The site on this target, an immunity protein 63 domain-containing protein from Clostridium, mixes acidic side chains with exposed aromatic rings along a β-sheet and its loops. A partner must replace the water around those carboxylates, cover the rings and satisfy the backbone of an open strand edge, all in one pose. All structures and binding effects described here were computed, and none was measured.

Target sequence: MIIESKLLKIIEDEIIKACRDEVKEGNSQELLGLEIQYFYDGEFADIGFKIIMFDNDEDEGYSIYKSLILDYQEIKESLLYIIGREEKANKYDTIRTIAKEIKEHIEKIEWNEIVQTSEEFYFDLVNYD

The starting design, a 90-residue minibinder: MKKKRTFYRMDNTEILSVEIVGTDGDFRVARVTLRYEYENDDGETVTAVSDATVKASRDGTVKVKVDGDANIVLKPPSNVVRLIFRRILQ

The predicted pose of the binder on its target:
């Protein structure tokens, strides 16, 4: 495991807080998905988190999907520091492994006990292009 | 007797066309044509082509209304919604 357990706990707590803030705003809203997004093009690296919400309350016949990118600058800097220490040839595999470790950690949480989740609730690793 | 609305997930969804038709406040509005499948209450696979109105904003909100029977609500899969969103805001 490349990520320290203290950092994983901080990431977990921030994602939970964000999901509670967003889903709590409406009785009809559900957490639909959590995406761990990563990017590396040989020079620049980025890693981020996205929550996707579905509004179960139909408005004028529209289904509503909302996504929010979670901007945690200090968390992002900590993750990019770990990637920055690696040899260039290993950076892509490192960022992908970091993203995978975060996803594997948070998908063990019983999310339906924390917020209202959709029946289609999913986790994903997304390579950003 | 009033019938309840039936919700179906759209499977094997393909975007056939996207036409930007205007704006509505912060939303860019498109007409899209979708080919898809869904499984009805009898367990039968139904293949269909439908038009839809999609509204997308830069804050990440996407609204989708698929033309058709008012008693049927089709839920496009999230990966298709994401592709439509990117096409509309390009």
């Amino acid at each position: 495991m490349i990520i320290e357990s203290k950092l994983l706990k901080i990431i977990e707590d921030e994602i939970i807080k964000a999901c509670r803030d967003e889903v709590k705003e409406g009785n009809s809203q559900e957490l639909l998905g959590l995406e761990i997004q990563y990017f590396y093009d040989g020079e620049f690296a980025d890693i981020g988190f996205k929550i996707i919400m579905f509004d179960n309350d139909e408005d004028e016949g529209y289904s509503i999907y909302k996504s929010l990118i979670l901007d945690y600058q200090e968390i992002k800097e900590s993750l990019l520091y770990i990637i920055g220490r690696e040899e260039k040839a290993n950076k892509y595999d490192t960022i992908r492994t970091i993203a995978k470790e975060i996803k594997e950690h948070i998908e063990k949480i019983e999310w339906n006990e924390i917020v209202q989740t959709s029946e289609e609730f999913y986790f994903d690793l997304v390579n950003y292009d | 007797m009033k019938k309840k609305r039936t919700f179906y997930r759209m499977d094997n969804t393909e975007i056939l066309s996207v036409e930007i038709v205007g704006t509505d406040g912060d939303f860019r509005v498109a007409r899209v044509t979708l080919r898809y499948e869904y499984e009805n209450d009898d367990g039968e696979t139904v293949t269909a082509v439908s038009d839809a109105t999609v509204k997308a904003s830069r804050d990440g909100t996407v609204k989708v209304k698929v033309d058709g029977d008012a008693n049927i609500v089709l839920k496009p899969p999230s990966n298709v919604v994401r592709l439509i969103f990117r096409r509309i805001l390009q």

In this first baseline, the binder's fifth strand paired with the target's edge strand, with G60, V62 and V64 hydrogen-bonded through their backbones to target S67, Y65 and S63, respectively. Edited residues always belong to the binder.

## Trial 1: K55R/K63R/K65E

All three lysines lay against target Y62. K63 also touched target I64, while K65 touched target G61 and hydrogen-bonded to the backbone of target E60. The variant was far less likely to bind, by the model, and had no reliable pose. Glutamate at 65 may have been repelled by the acidic loop nearby, although either arginine could also have contributed.

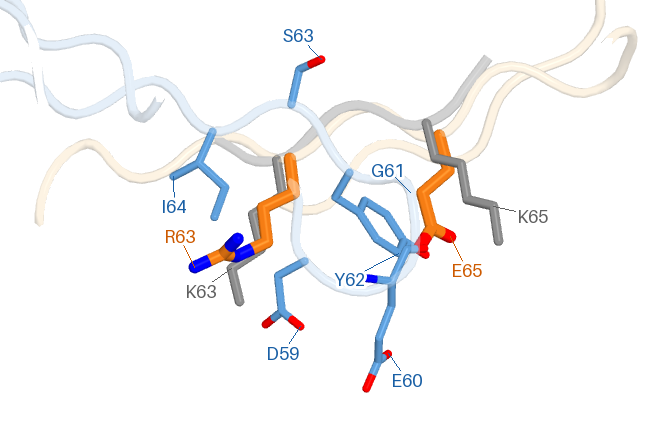
K63R and K65E laid onto the baseline pose near target E60, Y62 and I64, with old side chains gray, new ones orange and target residues blue. Only one of the repeated predictions is pictured each time, with dashes for its possible hydrogen bonds; the text follows the consensus of the predictions, so the two can differ.

## Trial 2: R5K/K65Y

R5 formed a salt bridge with target E58, and K65 lay along target E60, G61 and Y62. Predicted binding was much worse, and the binder could not be placed with confidence. Lysine retains the charge of arginine but offers fewer hydrogen bonds, and tyrosine replaces a flexible cation with a rigid ring. Either change could have been responsible.

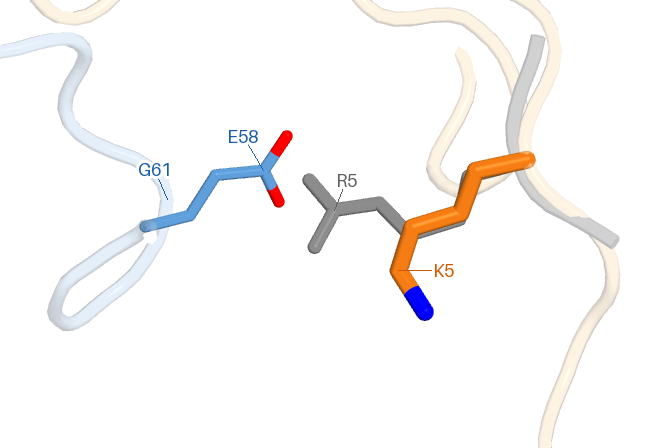
R5K laid onto the baseline pose beside target E58 and G61.

## Trial 3: V62W/K65W/S78L

V62 paired with the backbone of target Y65, K65 met the target loop at E60, and S78, in the helix, rested on target Y122. These edits were expected to reduce affinity sharply. No dependable pose emerged, perhaps because the larger side chains crowded the paired strands and the helix.

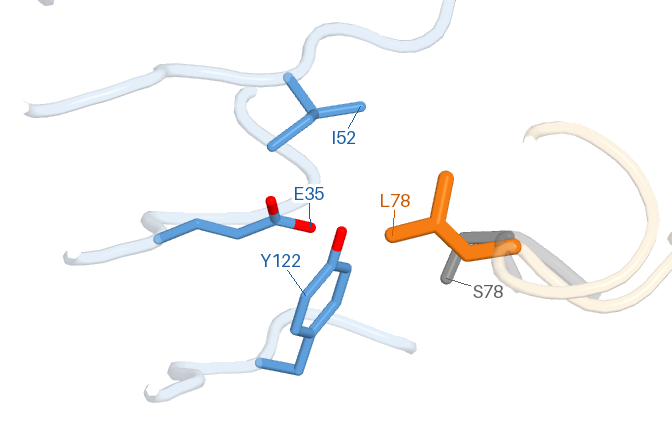
S78L laid onto the baseline pose among target E35, I52 and Y122.

## Trial 4: G60T/K63E

Both edits fell in the pairing strand, where G60 bonded to the backbone of target S67 and K63 lay across target Y62 and I64. The pair was expected to hurt greatly, and the pose became uncertain. Threonine may not have suited the backbone shape at the glycine, while glutamate brought a shorter, negative side chain to an acidic target.

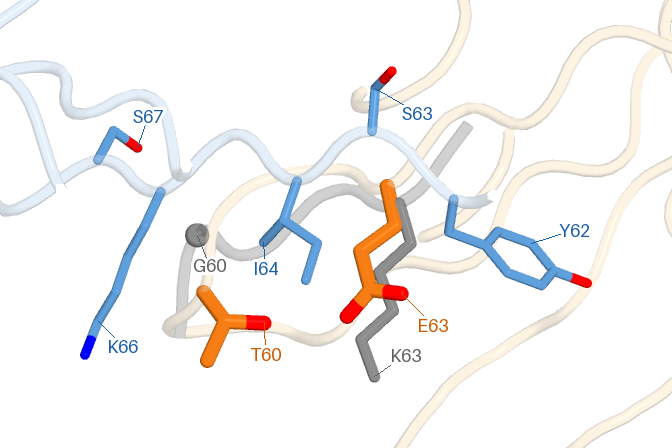
G60T and K63E laid onto the baseline pose along target Y62, I64 and S67.

## Trial 5: T53G/G60K

T53, in the fourth strand, touched target Y62, and G60 sat at the end of the strand pairing. By the model, binding became far less likely, with no convincing placement of the binder. Glycine at 53 removed a side chain and probably loosened the sheet. Lysine at 60 may also have been unwelcome near target K50 and K66.

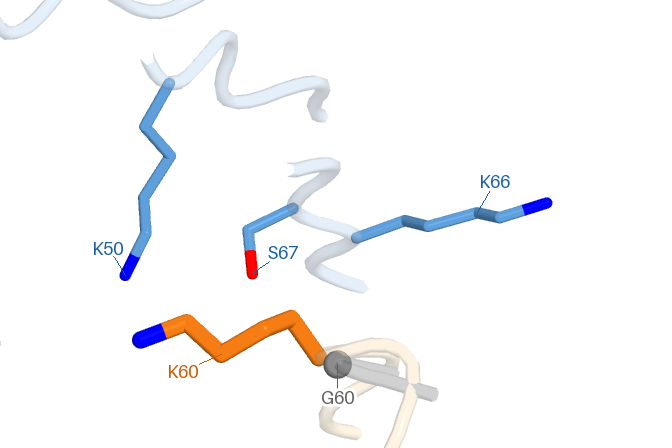
G60K laid onto the baseline pose near target K50, K66 and S67.

## Trial 6: F7L/L74Y

F7, in the first strand, only grazed target E58, and L74, in the sixth, only grazed target S63. The variant was predicted to bind better and became the baseline. L7 made no lasting target contact, and Y74 remained at the fringe of target S63. The contacts did not explain the gain, which may have arisen within the binder's own fold.

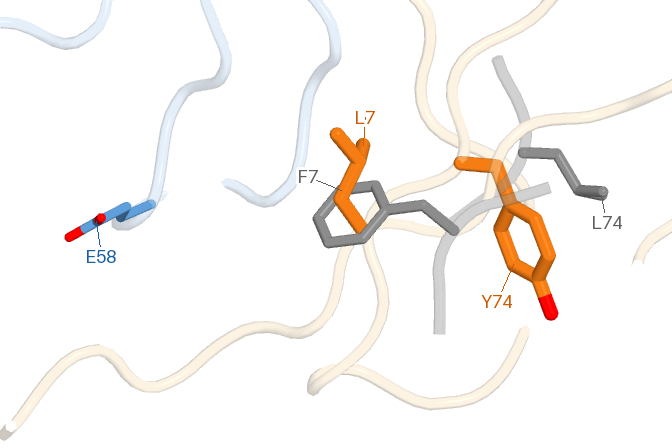
F7L and L74Y, with target E58 drawn.

## Trial 7: R5K/R86Y

In the new baseline, R5 rested against target E58, whereas R86, in the helix, had no persistent partner on the target. The edits were expected to reduce affinity. K5 still touched target E58 and Y86 remained uninvolved, so the contacts gave no clear cause. Losing a positive charge opposite an acidic protein was one possibility, and losing the guanidinium at 5 was another.

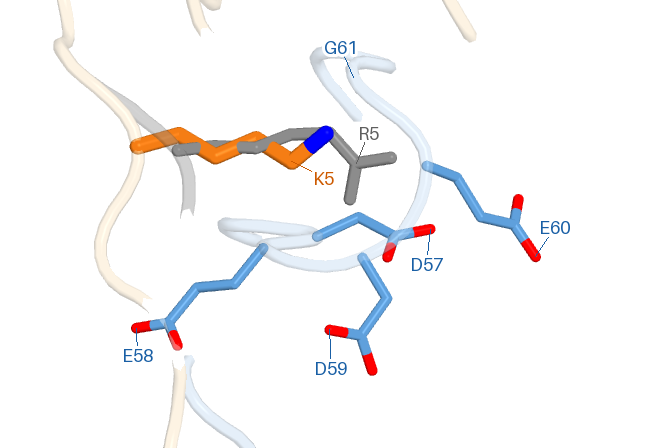
R5K beside the target loop from D57 to G61, including E58.

## Trial 8: D59G/K63V/V73A

K63 covered target Y62 and I64, while D59 and V73 brushed target S67 and S63, respectively. This combination was predicted to bind far worse and gave no trustworthy pose. Arginine, glutamate and valine at 63 had now each accompanied a large loss. That suggested a need for lysine's particular length and shape, although the position was never edited alone.

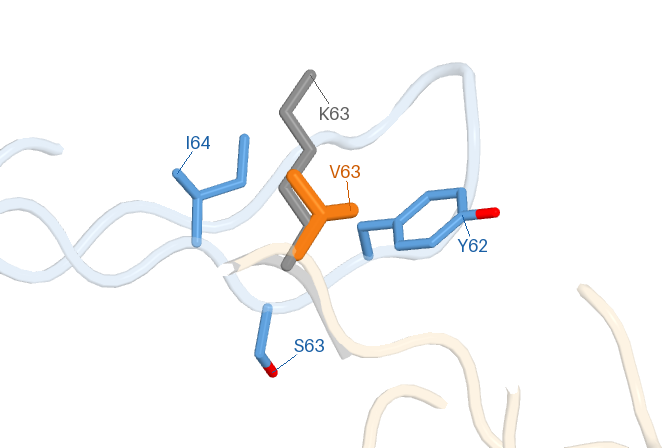
K63V laid onto the baseline pose beside target Y62, S63 and I64.

## Trial 9: R9H/K55M/V73H

R9 formed a salt bridge with target E120, K55 lay on target Y62, and V73 just reached target S63. Predicted affinity was essentially unchanged, and the baseline was kept.

H9 hydrogen-bonded to target E119, and M55 preserved the contact with target Y62. H73 hydrogen-bonded to target N56 and S63 and touched target G61, while S78 gained contacts with target L32 and E120. These additions may merely have offset the lost salt bridge. The tolerance of methionine suggested that position 55 served mainly through its aliphatic chain.

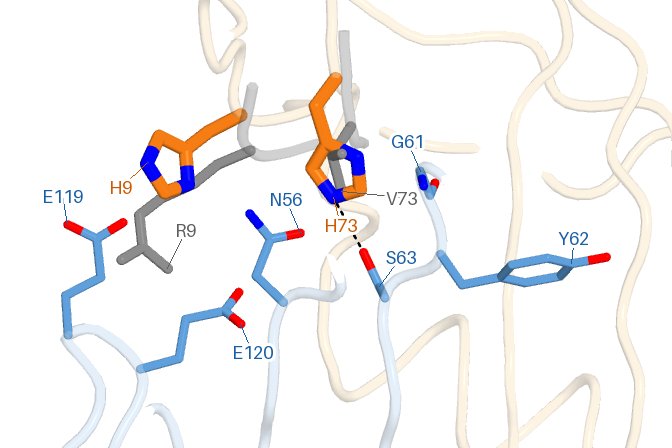
V73H and R9H with target N56, S63, E119 and E120.

## Trial 10: D59Y/P76M/F85R

The loop residues D59 and P76 made only glancing contact with target S67 and Y65, respectively, and F85, in the helix, had no stable target contact. Together the edits were expected to enhance affinity greatly, and all were carried into the baseline.

The backbone of M76 hydrogen-bonded to target Y65, but neither Y59 nor R85 engaged the target steadily. Elsewhere, R5 gained a hydrogen bond to target N56, V73 settled on target F54, and K75 formed a salt bridge with target D124, while T61 left target K66. Removing proline may have let the loop seat the sixth strand more closely, and the added net positive charge probably suited the target. No single edit could be credited.

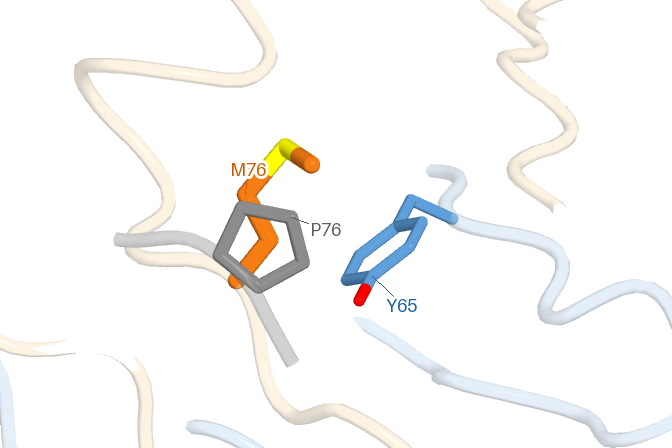
P76M beside target Y65, with the previous binder laid onto the new pose.

## Trial 11: T53V/K65L

T53 and K65 both touched target Y62, and K65 also lay against target E60. The model made this variant much less likely to bind.

V53 lost steady contact, L65 kept only target Y62, and the binder shifted. New contacts with target K50, I52 and D71 came as R5, R9 and K55 lost their interactions with target N56, D124 and Y62, respectively. Since every replacement of K65 accompanied a large loss, its flexible, charged chain plausibly helped position the binder, though it was never tested alone.

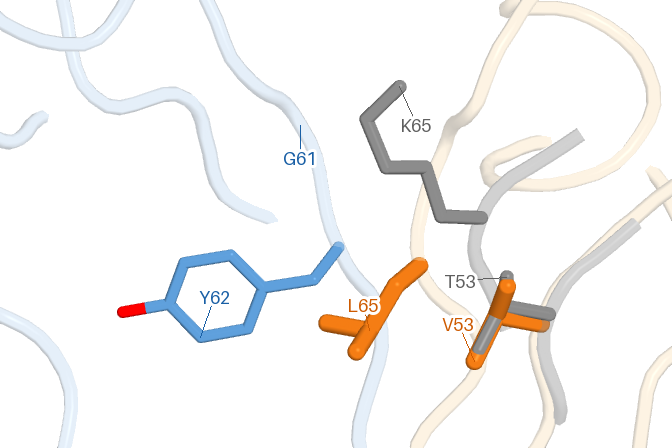
K65L and T53V near target G61 and Y62, with the baseline binder laid onto the new pose.

## Trial 12: D11S/E37R/V49T

None of these residues consistently touched the target: D11 lay in a loop, E37 in the third strand and V49 in the fourth. The set was expected to hurt substantially. The new side chains also stayed clear of the target, yet S78 lost its hydrogen bond to target Q37. An indirect effect through the binder's fold was possible. Added positive charge was evidently no guarantee of a predicted gain.

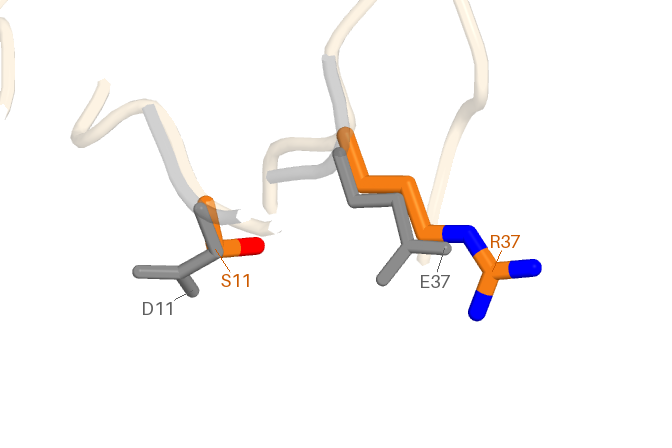
D11S and E37R, with no target residue close enough to be drawn.

## Trial 13: Y8R/E37R/V49T

The same two strand edits were combined with one at Y8, a first-strand residue that likewise had no regular target contact. Binding was predicted to be worse, though less severely than in trial 12. None of the replacements made a lasting contact, leaving the loss unexplained at the interface. The shared E37R/V49T pair may have disturbed the binder's sheet in both trials.

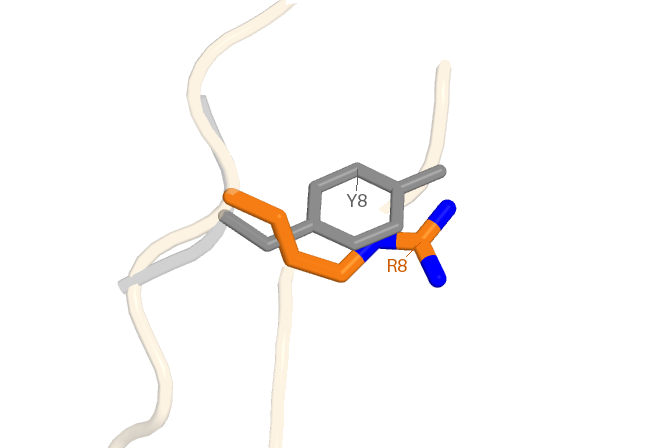
Y8R, with no target residue near enough to be shown.

## Trial 14: R5E/R9F/V73I

R5 now formed salt bridges with target E30 and E120, lay on target F54 and hydrogen-bonded to target N56. R9 paired with target D124, and V73 sat against target L32 and F54. A large reduction in affinity was expected from these edits.

In a shifted pose, E5 scarcely reached target N56, F9 rested on target E120, and I73 moved to target N56. G60 bonded to target S67, but K75 lost its salt bridges to target E35 and D124. Reversing one charge and deleting another probably released the binder from this acidic patch.

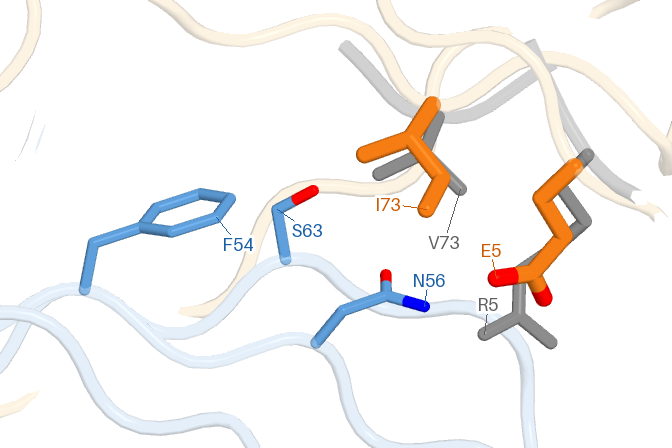
R5E and V73I near target F54, N56 and S63, with the baseline binder laid onto the new pose.

## Trial 15: K55P/V62I/V64L

K55 touched target Y62, while V62 and V64 paired with the backbones of target Y65 and S63. The V64 side chain also met target Y65. The variant was predicted to bind much worse, and no pose could be assigned confidently. Proline lacks an amide hydrogen and probably disrupted the fourth strand, although the larger residues at 62 and 64 may also have strained the pairing.

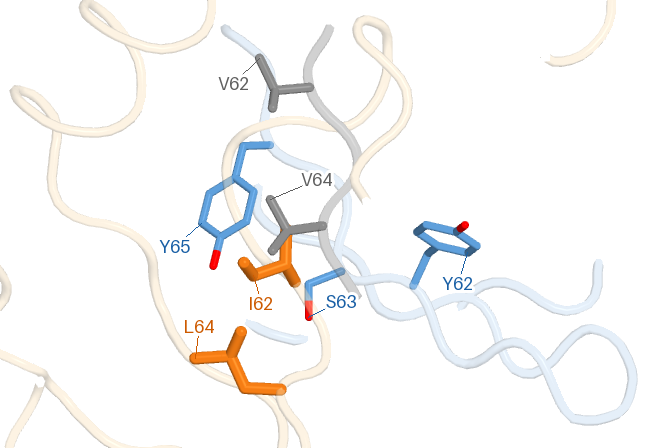
V62I and V64L laid onto the baseline pose beside target Y62, S63 and Y65.

## Trial 16: K2L/L7H

K2, near the amino terminus, skimmed target E119, and L7 had come to rest on target Y122. The two edits were expected to hurt severely.

L2 lost contact, H7 only brushed target E120, and the binder moved. R5 lost target E30, F54 and N56, while K75 turned to target E30 and F54. The polar histidine may have fitted poorly against the tyrosine, but the loss of charge at 2 could also have mattered.

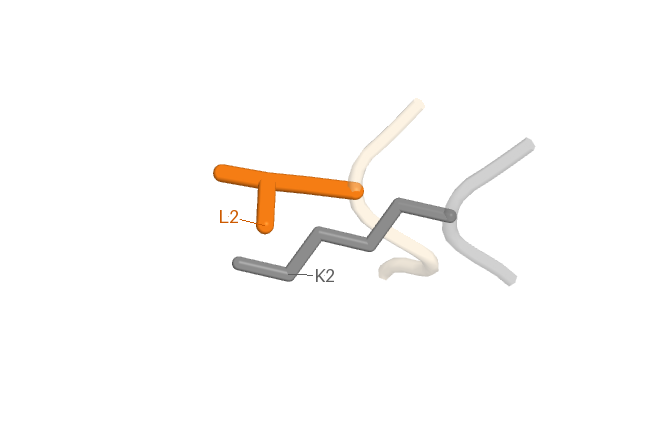
K2L, with the baseline binder laid onto the new pose and no target residue close enough to be drawn.

## The final design and what the target wants

The best design came from trial 10 and differed from the start by F7L/D59Y/L74Y/P76M/F85R. It had a confidently modelled interface and was predicted to bind far better than the starting design.

Final sequence: MKKKRTLYRMDNTEILSVEIVGTDGDFRVARVTLRYEYENDDGETVTAVSDATVKASRYGTVKVKVDGDANIVYKMPSNVVRLIRRRILQ

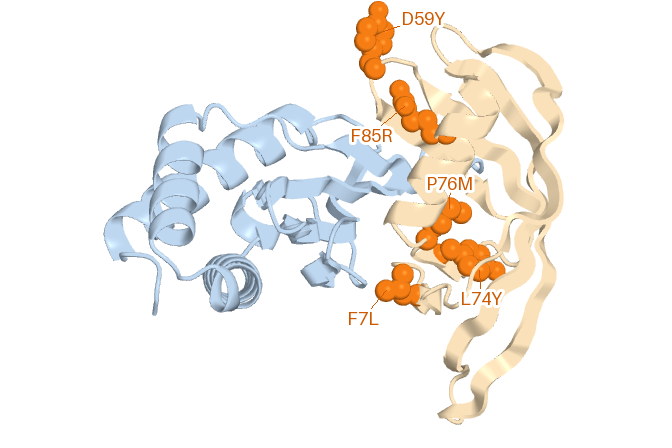
The final complex, with the target pale blue, the binder pale orange and the side chains that differ from the start as orange spheres.

The predictions favored an intact strand pairing, with binder V62 and V64 bonded to target Y65 and S63. Around target Y62, they favored threonine at binder position 53, lysines at 63 and 65, and a long, flexible chain such as lysine or methionine at 55. Compact nonpolar side chains covered the other rings, with L7 on target Y122, V73 on target F54 and V81 on target Y65. The M76 backbone bonded to target Y65, and the small, polar S78 to target E35 and Q37.

The acidic surface was best met by well-placed cations: binder R5 at target E30 and E120, R9 at D124, K75 at E35 and D124, and R82 at D129. The predictions disfavored variants with acids at binder positions 5, 63 or 65, extra bulk in the pairing strand, glycine at 53 or proline at 55, and the remote E37R/V49T pair. Because edits always came in groups, these preferences remain inferences about individual positions.